Changing a nanobody against a DUF732 domain-containing protein

The target is a DUF732 domain-containing protein from a Mycobacterium species, possibly one domain of it: MGRNILALTATIAAGIMLAGCGDGRDTAASSTTATTSVSPAEAIAKWGSDHFSSSLDDIGKDFTWIGGAMQGLDFTDARAACRDLDTNVNKLEAKLPTPDRVLTGHVSVVVENLREFSQRCQGLNPQTTEAQLQEMSSYRKQAETAMNEAVQMVKRAQQAS
The starting nanobody, numbered straight along the chain: QVQLVESGGGLVQPGGSLRLSCAASGFTVDFLDTAWFRQAPGKEREGVSWLRAFPSITTYVDSVKDRFTISRHNANNTVYLQMNMLKPEDTAIYYCAAATRGGGDYDESAYGYWGQGTQVTVSS

Backbone model:
């Protein structure tokens, strides 16, 4: 449950609006500044709620599914989970770019590494070697590092909104 | 085969701290969702904190938020629950659990692997 209820006051007091934005354009008219400008934090937060939250949940569920299937040595189920992960990686990729270049960088690293993971994961079988599992684990760790950075950016943006 | 072994429970005064450990074997702790549950005398077992396998996201019930911290240490395959500012109502048997299916599910039924539990008693 989100509890960051920011009491947004209308920043647009009639007297102050005449100053327009602080942009150095010196047009005196808030020509385009009266347009709906979304702050960088608001844009990140909206992208997060519109797209990122569901991808986080779906991808996380796929990893738990893969883990459970592998614990039970059910390679058919594991490969099914891996195909679902591939679908969810494609869905996340389709949401790029984000409204922020740094966030786009983090999410791109997630997509790249999870794709490498899911491609190998779809070939899991009883003959899969420890070395192959370690290679997959490396992609997973790189994706997790980037995912955590993206999560922190979205959380900070949501708190600032 | 999955095994979970809790340790670190004991008797502590109100306001004190304990760190519970959950040593896992048969899986790596970052591959399954893990959680701590507790059962107080005369009450149903309830979830306390959860750690998502991927990404590493933590969740807490409101009654322990800001006092308890769940974490994992992959090198020794252990999940921890750091419990600070303990209160008499925290007295319970604490169980480490791992999910059999369904990431993001906080309900007890999603957890098929359980330790034997460790007693925490908060009393003067």
């Amino acid at each position: 449950m989100g509890r960051n209820i920011l009491a947004l006051t209308a920043t647009i007091a009639a007297g102050i609006m005449l100053a327009g934005c602080g942009d150095g354009r010196d047009t005196a008219a808030s020509s385009t500044t009266a347009t709906t400008s979304v702050s960088p934090a608001e844009a990140i937060a909206k992208w997060g709620s519109d797209h990122f939250s569901s991808s986080l949940d779906d991808i996380g569920k796929d990893f738990t599914w893969i883990g459970g299937a592998m614990q039970g040595l059910d390679f058919t189920d594991a490969r099914a989970a891996c195909r679902d992960l591939d679908t969810n990686v494609n869905k996340l990729e389709a949401k790029l770019p984000t409204p922020d270049r740094v966030l786009t960088g983090h999410v791109s690293v997630v997509v790249e590494n999870l794709r490498e993971f899911s491609q190998r994961c779809q070939g899991l079988n009883p003959q899969t070697t420890e070395a192959q599992l370690q290679e997959m684990s490396s992609y997973r760790k790189q994706a997790e590092t980037a995912m955590n950075e993206a999560v922190q950016m979205v959380k900070r943006a949501q708190q600032a909104s | 085969q999955v095994q979970l072994v809790e340790s670190g429970g004991g008797l502590v005064q109100p306001g004190g701290s304990l760190r519970l450990s959950c040593a896992a074997s048969g899986f790596t702790v970052d591959f399954l969702d893990t959680a701590w549950f507790r059962q107080a005398p005369g009450k149903e077992r309830e979830g306390v904190s959860w750690l998502r396998a991927f990404p590493s996201i933590t969740t807490y019930v409101d009654s322990v938020k800001d006092r308890f911290t769940i974490s994992r240490h992959n090198a020794n395959n252990t999940v921890y629950l750091q419990m600070n500012m303990l209160k008499p109502e925290d007295t319970a048997i604490y169980y480490c659990a791992a999910a059999t299916r369904g990431g993001g599910d906080y309900d007890e039924s999603a957890y098929g692997y359980w330790g034997q539990g460790t007693q925490v008693t908060v009393s003067s």
The structures and the binding effects described here are all computed, not measured, and any of them could be wrong.

The first design makes the change F54H, in the nanobody's second binding loop, CDR2. Predicted affinity falls sharply, and the baseline stays as it is. In the baseline, F54 lies against six target residues: I59, F63, L114, R140, A143 and E144. The model can't place H54 with confidence, so its new contacts can't be read. A likely reason for the fall is that histidine is more polar than phenylalanine and suits the greasy part of this site, around I59, F63 and L114, less well.

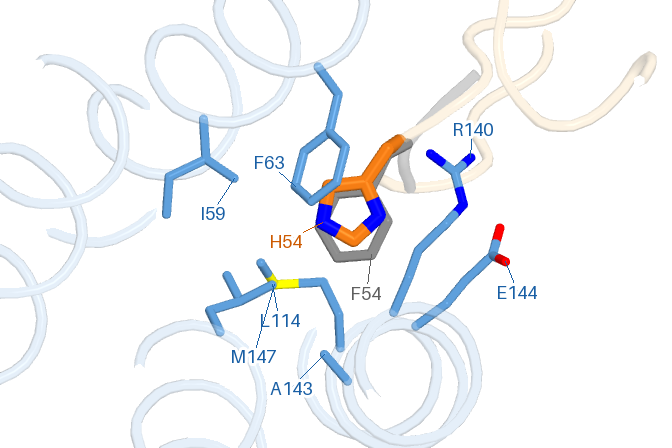
F54H in close-up, with the old side chain in gray, the new one in orange and the target's I59, F63, L114, R140, A143, E144 and M147 in blue. Dashes in these pictures mark polar contacts in a single prediction; the discussion ignores those that don't recur across predictions.

The next design carries S56I, two residues further along CDR2. Its predicted affinity falls, though less drastically, and the baseline is kept. S56 starts with a hydrogen bond from its backbone to the target's E144. I56 still touches E144, but through side-chain packing, and that hydrogen bond is gone. The nanobody also shifts on the target, and its P55 loses contact with L56. Isoleucine is greasy where serine is small and polar, which probably makes it a poor neighbor for a charged glutamate.

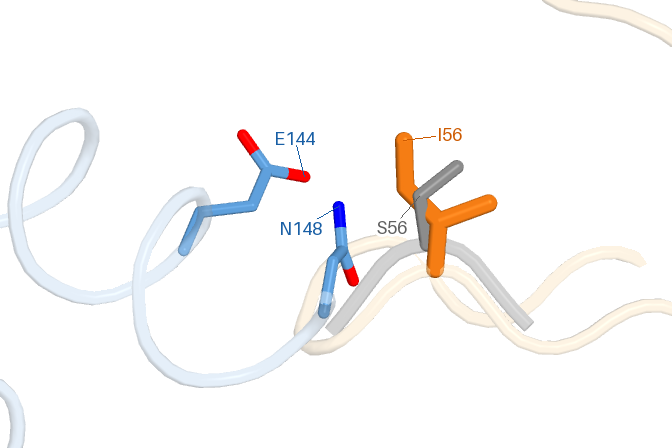
S56I in close-up, with the target's E144 and N148.

Two changes come together in the following design, R52D and F54Y, both in CDR2. Predicted affinity drops a long way, and the baseline doesn't move. R52 forms a salt bridge with the target's D57, while F54 covers the same greasy patch as before. Neither new side chain is placed with confidence. Putting an aspartate near D57 would swap an attraction for a repulsion, which may well contribute, but with both residues changed at once the loss can't be assigned to either.

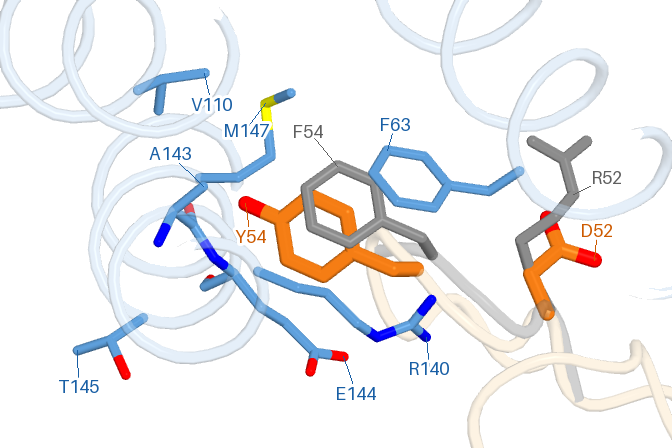
R52D and F54Y in close-up, with the target's F63, V110, R140, A143, E144, T145 and M147.

Y113L moves to CDR3, the third binding loop. Here predicted affinity stays about level, and the design isn't carried forward. Y113 makes only a marginal contact with the target's Q71. L113 rests more firmly against Q71, while the nanobody shifts in its modelled position. The extra contact brings no predicted gain, perhaps because a greasy leucine gets little from a polar glutamine.

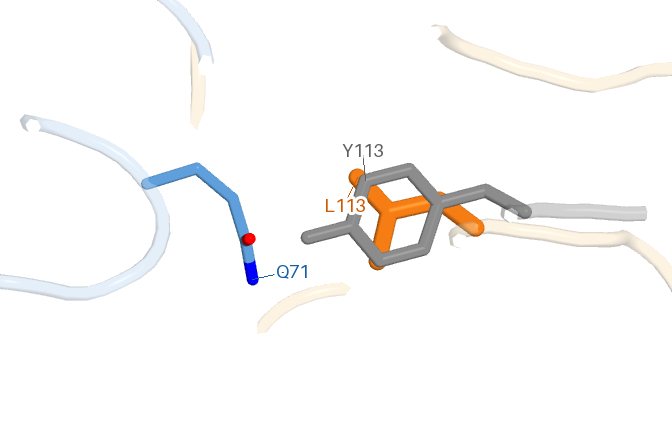
Y113L in close-up, with the target's Q71.

With S56V, the design returns to the CDR2 serine. Predicted affinity falls, so the baseline remains in place. The backbone hydrogen bond from S56 to E144 disappears, and V56 settles against the target's A10 instead. The pose shifts, and A53 of the nanobody loses its own backbone hydrogen bond to R140. A greasy side chain again replaces a small polar one, and a little contact with an alanine probably doesn't make up for the lost hydrogen bonds.

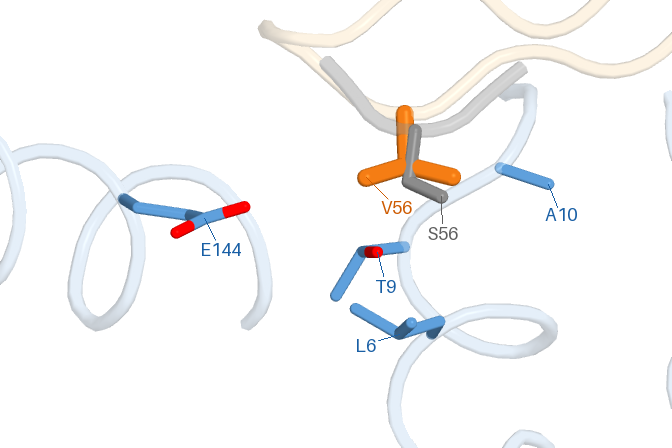
S56V in close-up, with the target's L6, T9, A10 and E144.

F54E puts a negative charge at the center of CDR2. Predicted affinity falls heavily, and the baseline is unchanged. F54's broad contact with I59, F63, L114, R140, A143 and E144 is again what is at stake, and E54 has no reliable modelled position. One might hope for a pairing with the positively charged R140, but E144 is also close by and much of the surrounding surface is greasy. A charged side chain is probably costly to bury there.

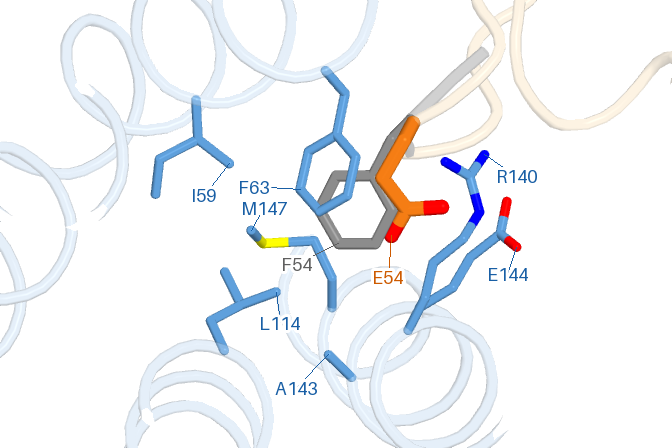
F54E in close-up, with the target's I59, F63, L114, R140, A143, E144 and M147.

Y113I tests another greasy side chain at the CDR3 position. Predicted affinity is essentially unchanged, and the baseline stays. The faint contact between Y113 and Q71 gives way to no lasting contact at all, and the pose shifts. Since leucine gains contact here and isoleucine loses it, both without a real effect, this position probably contributes little to the predicted binding.

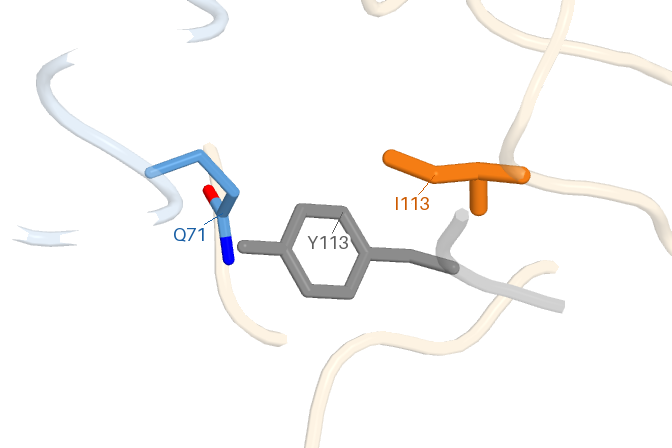
Y113I in close-up, with the target's Q71.

The next design pairs F31S, in the first binding loop (CDR1), with P55G in CDR2. Predicted affinity rises, and this design becomes the new baseline. F31 had leaned on the target's R140, and S31 only grazes F63 and G67. P55 had covered L56 and M147, while G55 offers a backbone hydrogen bond to E144. In the shifted pose, Y106 of the nanobody gains contact with I5. There are losses too: the salt bridges from D30 to R140 and from R72 to E144, and the backbone hydrogen bond from S56 to E144. The contacts lost look at least as valuable as those gained, so they don't explain the rise, and the two changes can't be separated.

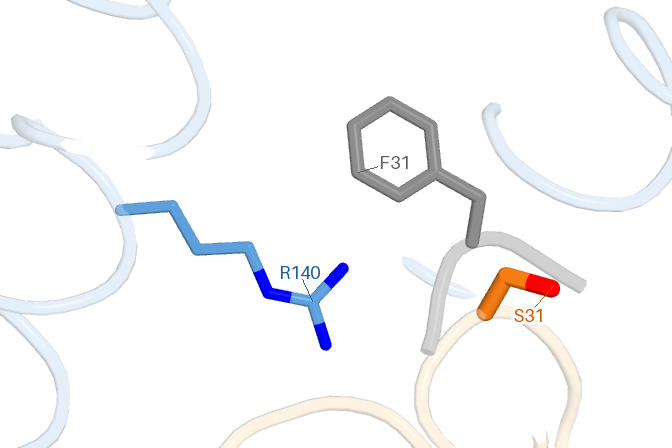
F31S in close-up, with the target's R140.

On this new baseline, the design makes A53P in CDR2. Predicted affinity rises again, and P53 is carried forward. A53 gives a backbone hydrogen bond to the target's R140. P53 keeps that bond and also nestles against F63 and T64. Nearby, S56 gains hydrogen bonds to N148 from both its backbone and its side chain. In exchange, L32 loses its contact with G67 and R101 its salt bridge with D77. The likely benefit is that proline covers more surface than alanine without giving up the bond to R140.

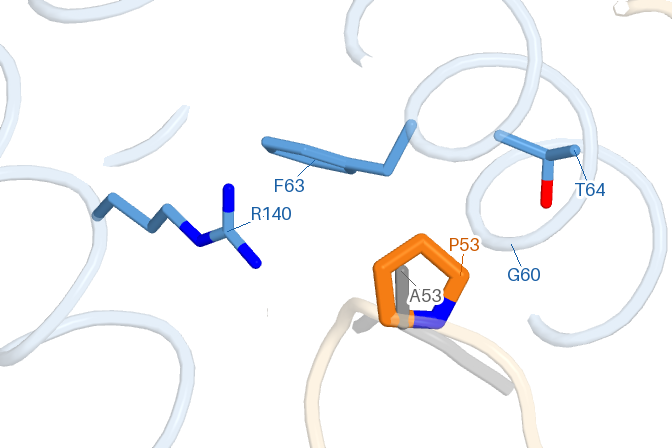
A53P in close-up, with the target's G60, F63, T64 and R140.

F54Y now appears as a single change. Predicted affinity falls steeply, and the baseline holds. F54 at this point touches M147 as well as I59, F63, L114, R140, A143 and E144, and the model finds no dependable placement for Y54. Tyrosine keeps the aromatic ring and adds one polar hydroxyl group. That addition alone is enough for a large predicted loss, which suggests the surroundings have no good place for it.

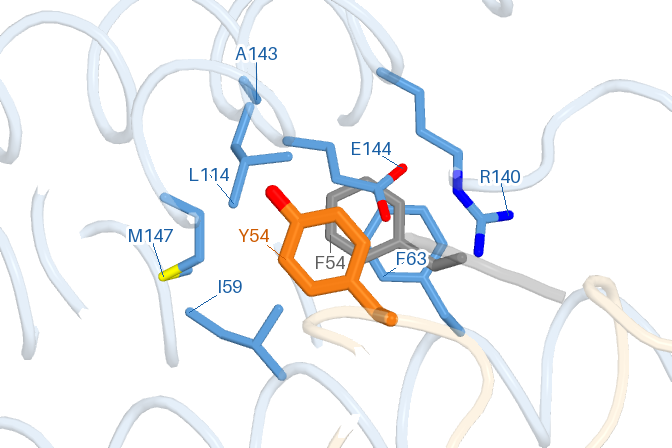
F54Y in close-up, with the target's I59, F63, L114, R140, A143, E144 and M147.

G103S changes a glycine in CDR3. Predicted affinity rises, and S103 joins the baseline. G103 touches the target's K61, T64 and W65 only lightly, and S103 has no lasting contact with the target. The pose shifts, and Y106 loses its contact with L6. Nothing in these contacts accounts for the improvement, so its cause stays open.

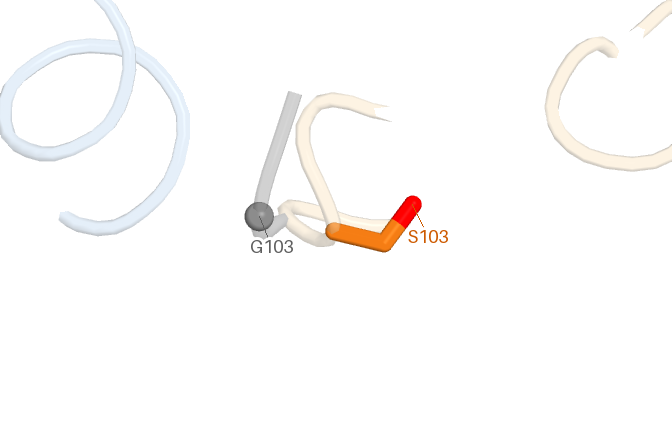
G103S in close-up, with no target residue near enough to be drawn.

Y106I, also in CDR3, replaces an aromatic side chain with a smaller greasy one. Predicted affinity falls far, and the baseline keeps its tyrosine. Y106 has only light contact with the target's I12 and D57, and I106 has none that lasts. The pose shifts, and T100 gains contact with G68. Isoleucine lacks both the ring and the hydroxyl of tyrosine, which may matter here, though such light contacts hardly explain so large a loss.

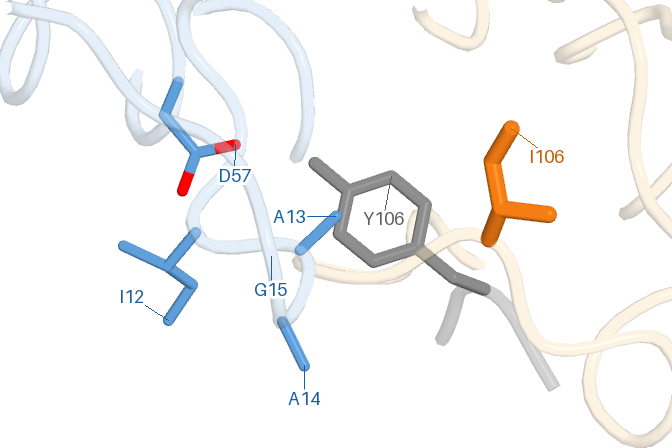
Y106I in close-up, with the target's I12, A13, A14, G15 and D57.

Another design combines P53A and I57T, both in CDR2. Its predicted affinity falls, and neither change is kept. P53 rests on T64 and gives a backbone hydrogen bond to R140, and A53 retains only the bond. I57 covers the target's L56, but T57 makes no steady contact. The nanobody shifts, and G26 picks up a backbone hydrogen bond to Q71. Both changes trim greasy side chains, a plausible reason for the fall, but how much each one costs is unknown.

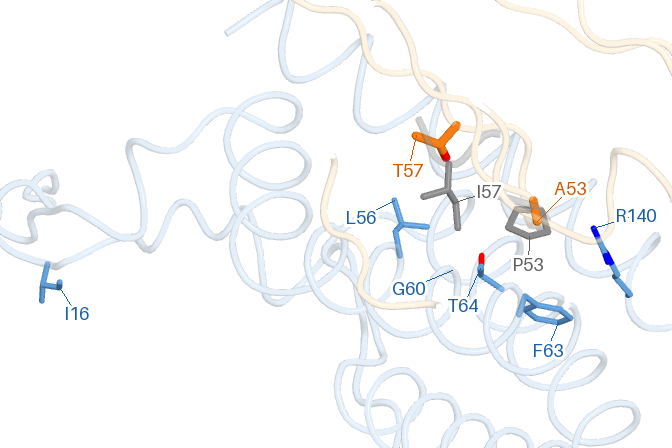
P53A and I57T in close-up, with the target's I16, L56, G60, F63, T64 and R140.

T59W places a large aromatic side chain toward the end of CDR2. Predicted affinity falls, and the baseline keeps its threonine. T59 only brushes the target's G15, and W59 finds no stable contact despite its size. The pose moves, and G26 again gains a backbone hydrogen bond to Q71. Tryptophan is probably too bulky to fit well here.

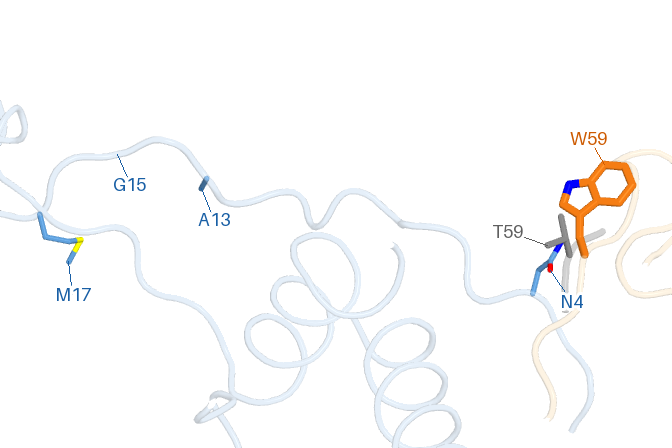
T59W in close-up, with the target's N4, A13, G15 and M17.

P53A and Y106I are then made together, one in CDR2 and one in CDR3. Predicted affinity falls, and the baseline stands. A53 again keeps the backbone hydrogen bond to R140 but loses the contact with T64, and I106 again has no lasting contact in place of the light touches on I12 and D57. The pose shifts, and L32 meets G67. A smaller side chain at 53 and a missing aromatic ring at 106 may both count, but this pair can't show their shares.

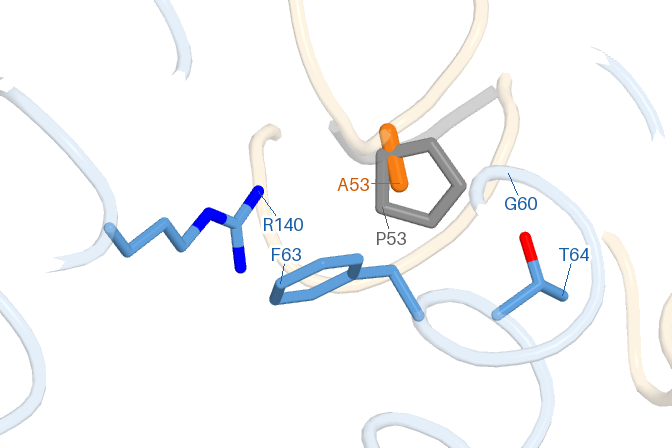
P53A in close-up, from the design that also carries Y106I, with the target's G60, F63, T64 and R140.

The best design is therefore the one carrying F31S, P55G, A53P and G103S, and its predicted affinity is far above that of the starting nanobody: QVQLVESGGGLVQPGGSLRLSCAASGFTVDSLDTAWFRQAPGKEREGVSWLRPFGSITTYVDSVKDRFTISRHNANNTVYLQMNMLKPEDTAIYYCAAATRGSGDYDESAYGYWGQGTQVTVSS

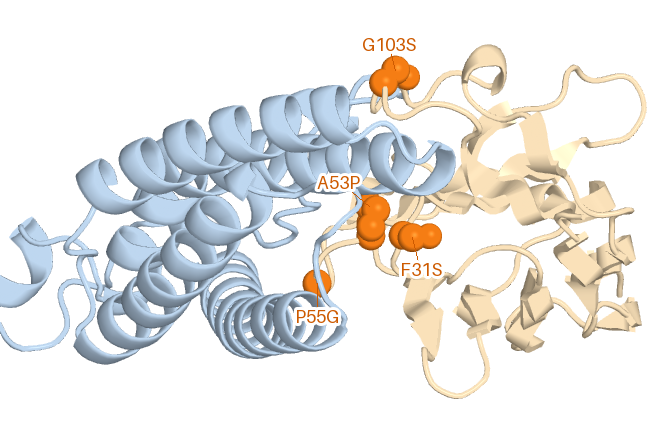
The whole final complex, with the target in pale blue, the nanobody in pale orange and the side chains that differ from the start as orange spheres.

What this target seems to want, above all, is a phenylalanine at 54. It sits among I59, F63, L114, R140, A143, E144 and M147, and the predictions disfavor histidine, glutamate and even tyrosine there, so polar or charged groups are best avoided. Around it, CDR2 does most of the work. Proline is favored at 53, where it rests on T64 and keeps a backbone hydrogen bond to R140. A small polar serine is favored at 56, where it now bonds to N148, while isoleucine and valine both did worse in the starting design. A greasy residue at 57 to cover L56 looks sensible, though threonine was tried only alongside another change. At 59, the predictions favor threonine over tryptophan.

In CDR1, D33 makes a hydrogen bond to T64, and D30 a backbone hydrogen bond to R140, but neither was varied. Serine at 31 and glycine at 55 are favored as a pair, without showing which one matters. In CDR3, the predictions favor keeping Y106 and having serine at 103, for reasons the contacts don't reveal, while position 113 tolerates leucine or isoleucine and offers little to gain.